Engineer: The target is an addiction module antidote protein of the HigA family, possibly one domain of it: MLVPPGEVLLEEFLRPMAISQYRLAQAIDVPESRINAIVKGQRAITADTDLRLCRFFGLSEGFWLRMQTSHDLKLTKQALASVLPAIKPLQQI

The starting nanobody, numbered sequentially along the chain, is: EVQLVESGGGLVQAGGSLRLSCVASGIDIDDAPFAWYRQPPGNERDWVATILPKGTFYADSVKGRFTVSRDNAKNTLYLQMNSLEPEDTATYYCWDILNQIWGQGTLVTVSS

Structure prediction before any mutation:
Amino acid sequence: MLVPPGEVLLEEFLRPMAISQYRLAQAIDVPESRINAIVKGQRAITADTDLRLCRFFGLSEGFWLRMQTSHDLKLTKQALASVLPAIKPLQQI
Amino acid sequence: EVQLVESGGGLVQAGGSLRLSCVASGIDIDDAPFAWYRQPPGNERDWVATILPKGTFYADSVKGRFTVSRDNAKNTLYLQMNSLEPEDTATYYCWDILNQIWGQGTLVTVSS
């Protein structure tokens, strides 16, 4: 089961590396409240935030956006489990 | 499909060394973040180390003794474990952070 990117940020990066949300916010020049909201899953990661986080952690650009997209697609696919089979794929000519 | 397969575990005496391997398939490990975790018998999984494209990070309990690395040509991650202690006994897992895929684990037993 995919976890949301805010949880990955907290549990796989911040906690293991002993980086507080405050220290992260200061390092990437954003309000701490933005980091907190992202960690709690209350706010999506934007391209602006992705680029700042990727610069700080030395990750390829879009890392957080790709993770967010995968998580959102999995959740939405579950919600549409009865809808999607009723949509007929386009047949090739 | 992304798969991670760990190997290199076994029984070793305290003070000894082991190198664990994590072979990836279905994904290119180049410039991707990965982590090593371990699960001691009867306990929760604990973070061991993280390898980012530009850096490595270690839990305090293993710092100076363990080293993570990657060999992109073999699509393989390594965990070099030196100066092993009985408390290092655990099943070791590699973890694909982006895709959230665990390997099957490899058991390391350190005897006193």

Analyst: All structures and binding outcomes here come from computer prediction, with nothing measured in the lab.

Engineer: What does Q100W do in the binder's CDR3?

Analyst: It is predicted to be very harmful. Q100 lies against target L2 and V3 and hydrogen-bonds to the V3 backbone. With tryptophan, no reliable binding arrangement emerges, perhaps because the rigid ring cannot fit where a slender polar side chain does. The starting design remains the parent sequence.

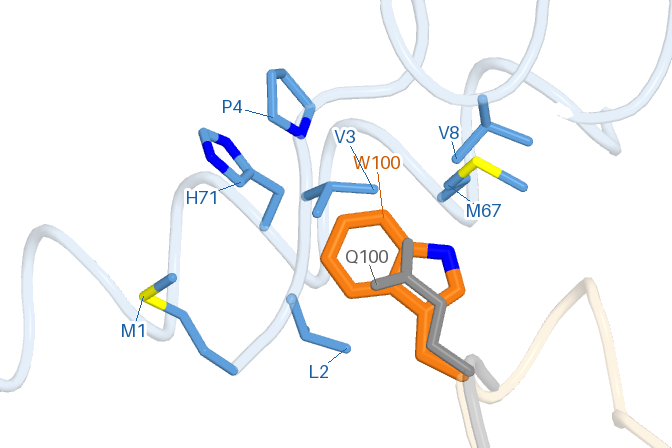
Q100W laid onto the earlier pose near target L2, V3 and M67, with the old side chain gray, the new one orange and target residues blue. Each close-up shows one of several predicted models, with close polar atoms joined by dashes; some don't hold up in repeat predictions, and the text doesn't count them.

Engineer: How about K54Q in CDR2?

Analyst: That edit is predicted to be harmless, with no real gain. The lysine only grazes target G58, whereas glutamine rests on target F57 and hydrogen-bonds to the backbone of target F56 and F57. These and a few new contacts elsewhere bring no evident benefit, so K54 stays.

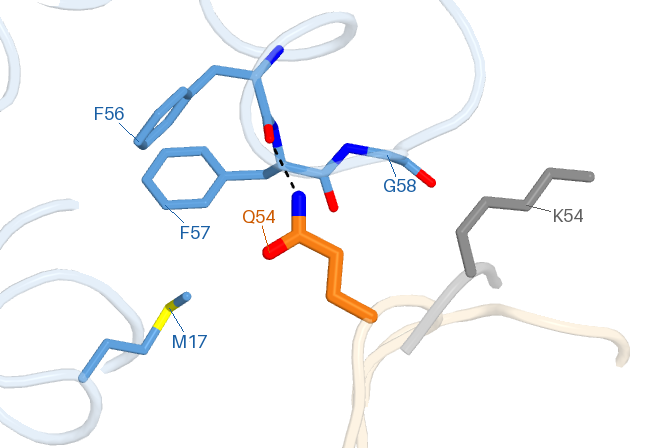
K54Q with target F56, F57 and G58.

Engineer: And F57A, in the same binder loop?

Analyst: The prediction is essentially unchanged. Alanine touches target M17 just as phenylalanine does, suggesting that the ring adds little here. The parent sequence keeps its phenylalanine.

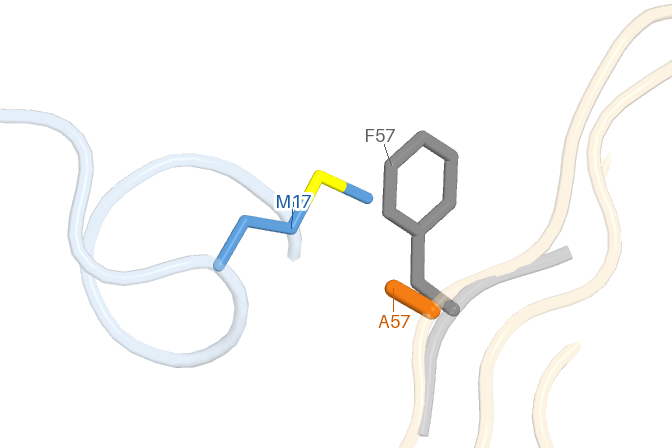
F57A beside target M17.

Engineer: What happens with L98F in CDR3?

Analyst: This one is predicted to be helpful. Leucine sits against F63 and M67 on a target helix, and phenylalanine also reaches R66. A broad, flat ring plausibly covers these aromatic and long side chains better. Although binder Q100 loses its L2 contact and its hydrogen bond to V3, this variant becomes the parent sequence.

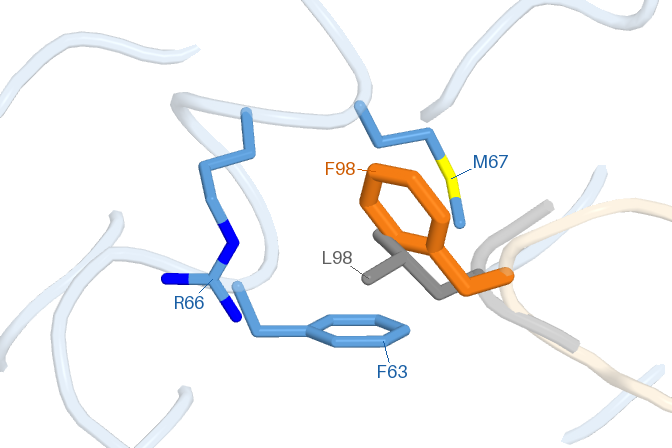
L98F with target F63, R66 and M67.

Engineer: What about I97F next door?

Analyst: It comes out as harmful in the prediction and is dropped. Isoleucine rests on target F13, but phenylalanine meets V8, E12, F63 and M67 instead, and the whole binder shifts. New contacts form, including a hydrogen bond from binder T50 to target E12, while binder P33 and P53 leave target L59 and binder D31 loses its bond to target S60. The larger ring probably cannot be accommodated in the original arrangement.

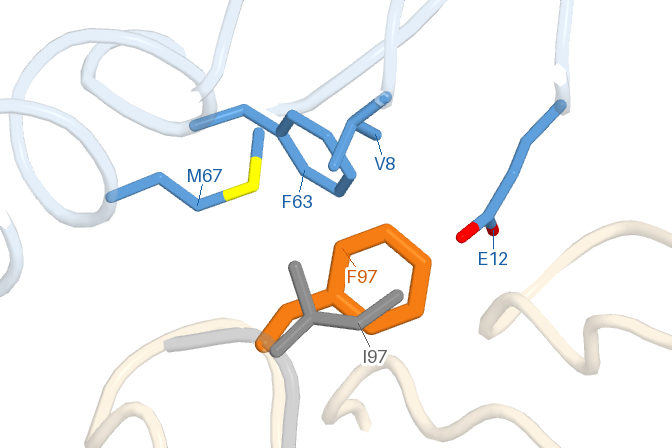
I97F with target V8, E12, F63 and M67, the old binder laid onto the new pose.

Engineer: How does L52F fare in CDR2?

Analyst: The edit is predicted to be strongly harmful, so leucine stays. L52 nestles against target F13 and F57. Phenylalanine keeps F13 but trades F57 for M17, which suggests that this hydrophobic spot suits a smaller, branched shape.

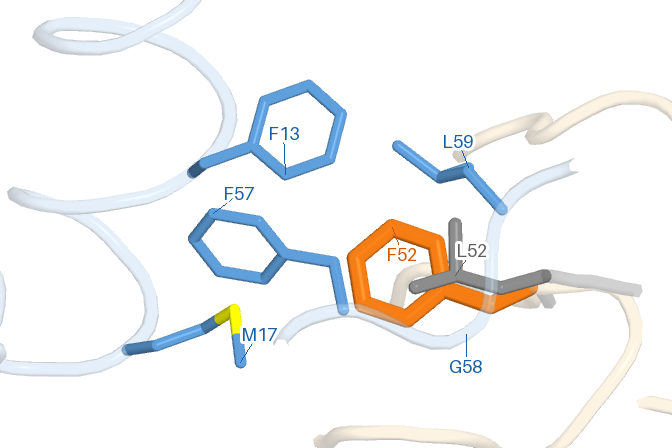
L52F among target F13, M17 and F57.

Engineer: What does the binder edit F57Y do?

Analyst: It is predicted to be helpful and joins the parent sequence. Tyrosine preserves the contact with target M17 and adds a hydrogen bond to the backbone of target F57. The ring likely holds the new hydroxyl within reach of that backbone. Elsewhere, binder L52 gains target L59, and binder Q100 hydrogen-bonds to target E12.

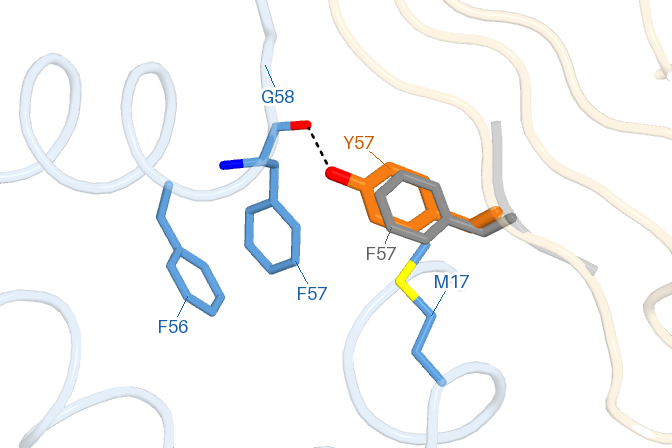
Binder F57Y with target M17 and F57.

Engineer: And F98V in CDR3?

Analyst: The predicted effect is severely harmful. Phenylalanine spans target F63, R66 and M67, while the valine variant yields no dependable placement on the target. Valine is hydrophobic too, but presumably too short to cover that patch. F98 stays.

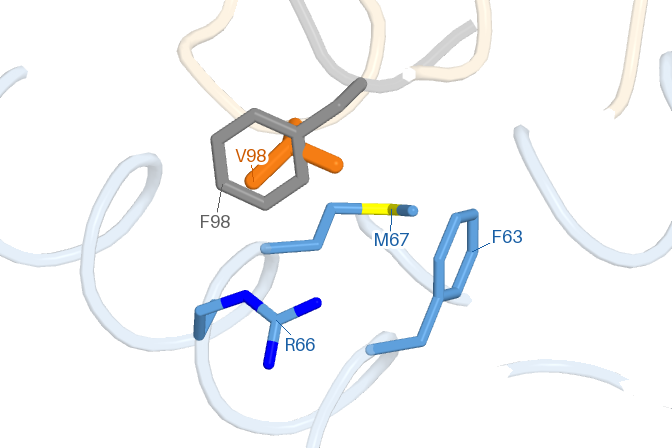
F98V near target F63, R66 and M67.

Engineer: What comes of D30E in CDR1?

Analyst: It is predicted to be harmless, leaving things about level. Neither acidic side chain makes lasting contact with the target. Neighboring binder D31 loses its hydrogen bond to target S60 at no apparent cost. The edit is not carried forward.

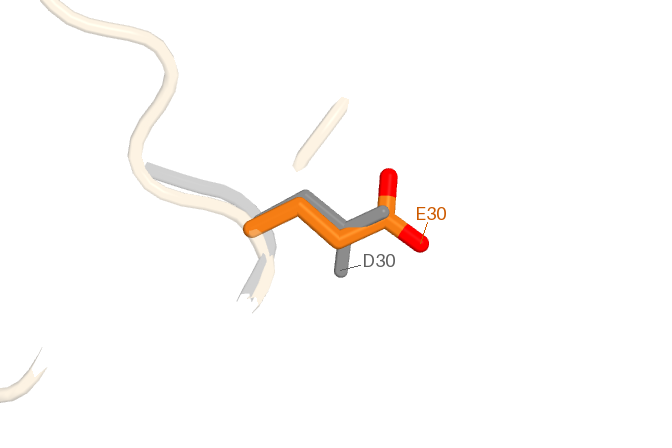
D30E, with no target residue close enough to be drawn.

Engineer: How about F98L on the current parent sequence?

Analyst: Returning to leucine is predicted to be very harmful, and phenylalanine is kept. Leucine still touches target F63, R66 and M67, so those partners alone do not explain the drop. It may fill the space less well, with effects farther away. Despite some new contacts, binder W47 loses target M17, binder L52 loses target L59, and the backbone hydrogen bond between binder K54 and target G58 disappears.

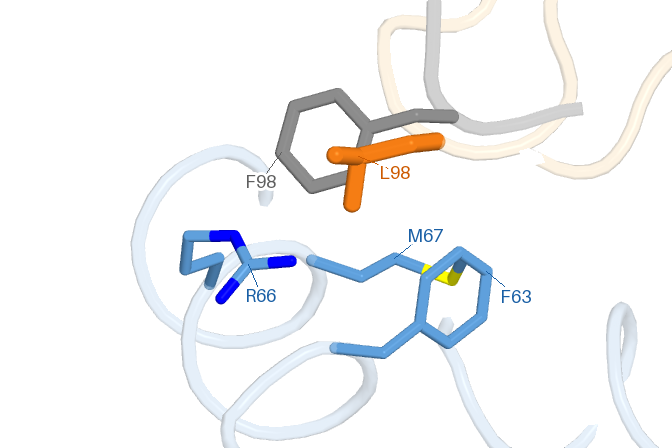
F98L against target F63, R66 and M67.

Engineer: What about Y57T in CDR2?

Analyst: A large harmful effect is predicted, so tyrosine stays. Threonine still touches target M17 but makes no bond to the target F57 backbone, probably because its hydroxyl sits too close to its own main chain. Binder L52, K54 and Q100 also lose interactions with target L59, G58 and E12, respectively.

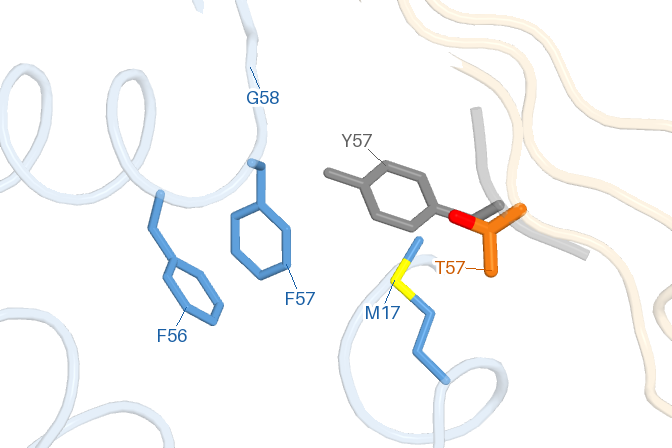
Y57T with target M17 and F57.

Engineer: How does F98N turn out?

Analyst: It is predicted to be highly harmful and is set aside. Where phenylalanine lies against three target residues, asparagine only brushes F63 and M67 and misses R66. A small polar amide seems poorly matched to this largely hydrophobic surface. Binder Q100 also loses its bond to target E12.

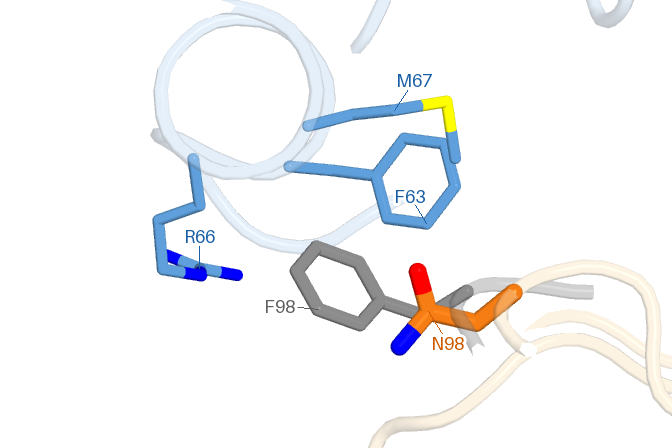
F98N near target F63, R66 and M67.

Engineer: What does L52F do now that the binder has Y57?

Analyst: Again the prediction says strongly harmful. Leucine now contacts target F13, F57, G58 and L59. Phenylalanine keeps F13 and L59 and picks up M17, but gives up F57 and G58, while binder D31 and P53 lose target S60 and L59. The ring leaves target F57 in both backgrounds, pointing to a shape mismatch. L52 is retained.

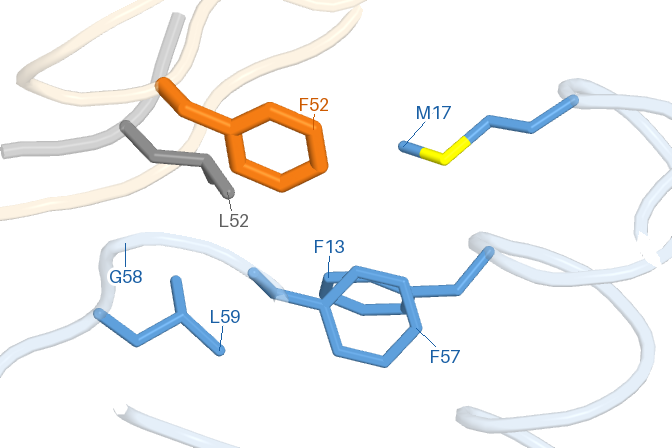
L52F with target F13, M17, F57, G58 and L59.

Engineer: And G55N in CDR2?

Analyst: This edit is predicted to be helpful, and the variant becomes the parent sequence. Glycine and asparagine both only skim target F57 and G58, so direct contact does not explain the gain. Binder Y57, however, now also rests against target F57. Asparagine may steady the loop in a shape that seats the tyrosine better.

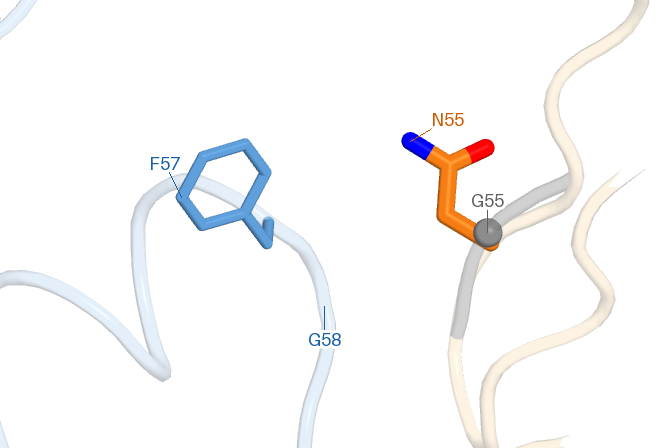
G55N beside target F57 and G58.

Engineer: What is the effect of Y57R?

Analyst: Arginine is predicted to be very harmful there and is not adopted. It touches target M17 but loses both the packing and the backbone hydrogen bond with target F57. Binder L52 also parts from target F57 and G58. Though long and able to donate hydrogen bonds, this flexible, charged side chain apparently cannot replace a hydroxyl on a rigid ring.

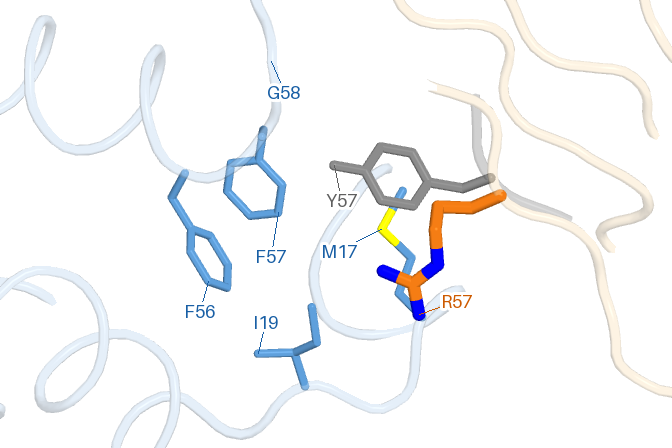
Y57R with target M17 and F57.

Engineer: And Y57S?

Analyst: The variant is predicted to be severely harmful, so Y57 remains. Serine keeps only the contact with target M17, and binder L52 loses target G58 and L59. As with threonine, the hydroxyl probably lacks the reach. Every residue tried here touches M17, but only tyrosine bonds to the target backbone.

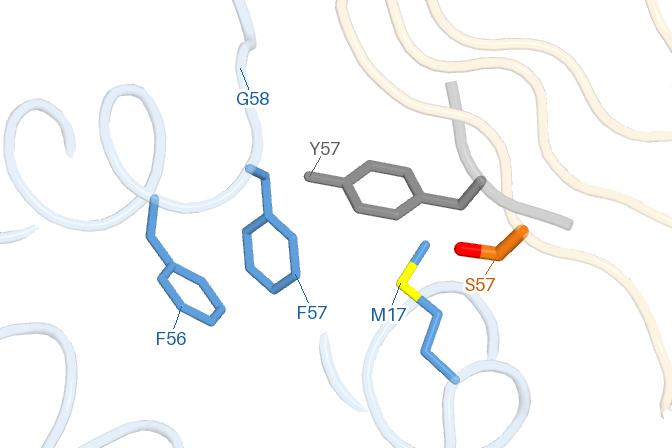
Y57S with target M17 and F57.

Engineer: Which design is best overall?

Analyst: The one carrying G55N, F57Y and L98F, which is predicted to be far better than the start and has a confidently modelled interface: EVQLVESGGGLVQAGGSLRLSCVASGIDIDDAPFAWYRQPPGNERDWVATILPKNTYYADSVKGRFTVSRDNAKNTLYLQMNSLEPEDTATYYCWDIFNQIWGQGTLVTVSS

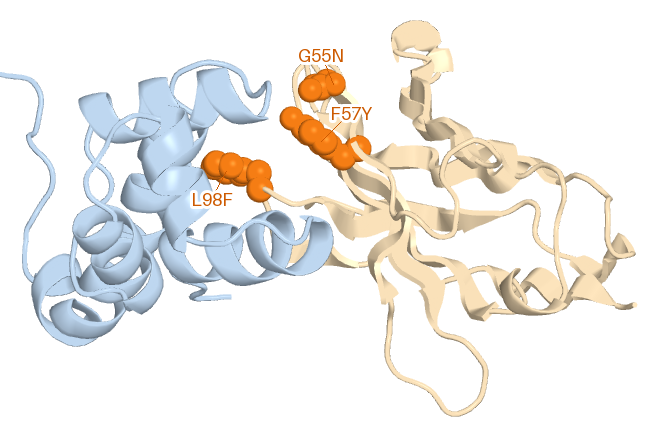
The whole final complex, with the target pale blue, the binder pale orange and side chains that differ from the start as orange spheres.

Engineer: What does this target want from a binder?

Analyst: The predictions favor closely fitted hydrophobic side chains supported by hydrogen bonds. Binder position 98 does best with phenylalanine across target F63, R66 and M67. Position 57 favors tyrosine, which lies on target M17 and F57 and reaches the latter's backbone. Asparagine at 55 seems to help indirectly. Branched aliphatic residues suit positions 52 and 97, with both touching target F13 and L52 also covering F57 through L59.

Around these, binder W95 and Q100 hydrogen-bond to target E12, binder P33 and P53 rest on target L59, and framework W47 meets target P16 and M17, though of these only Q100 is varied here. Positions 30 and 54 tolerate the edits tried.

The predictions argue against phenylalanine at 52 or 97, tryptophan at 100, smaller or polar residues at 98, and serine, threonine or arginine in place of Y57. Extra hydrogen bonds are no guarantee: K54Q adds them without benefit, and binder Y37 gains one to target E12 in several much poorer variants.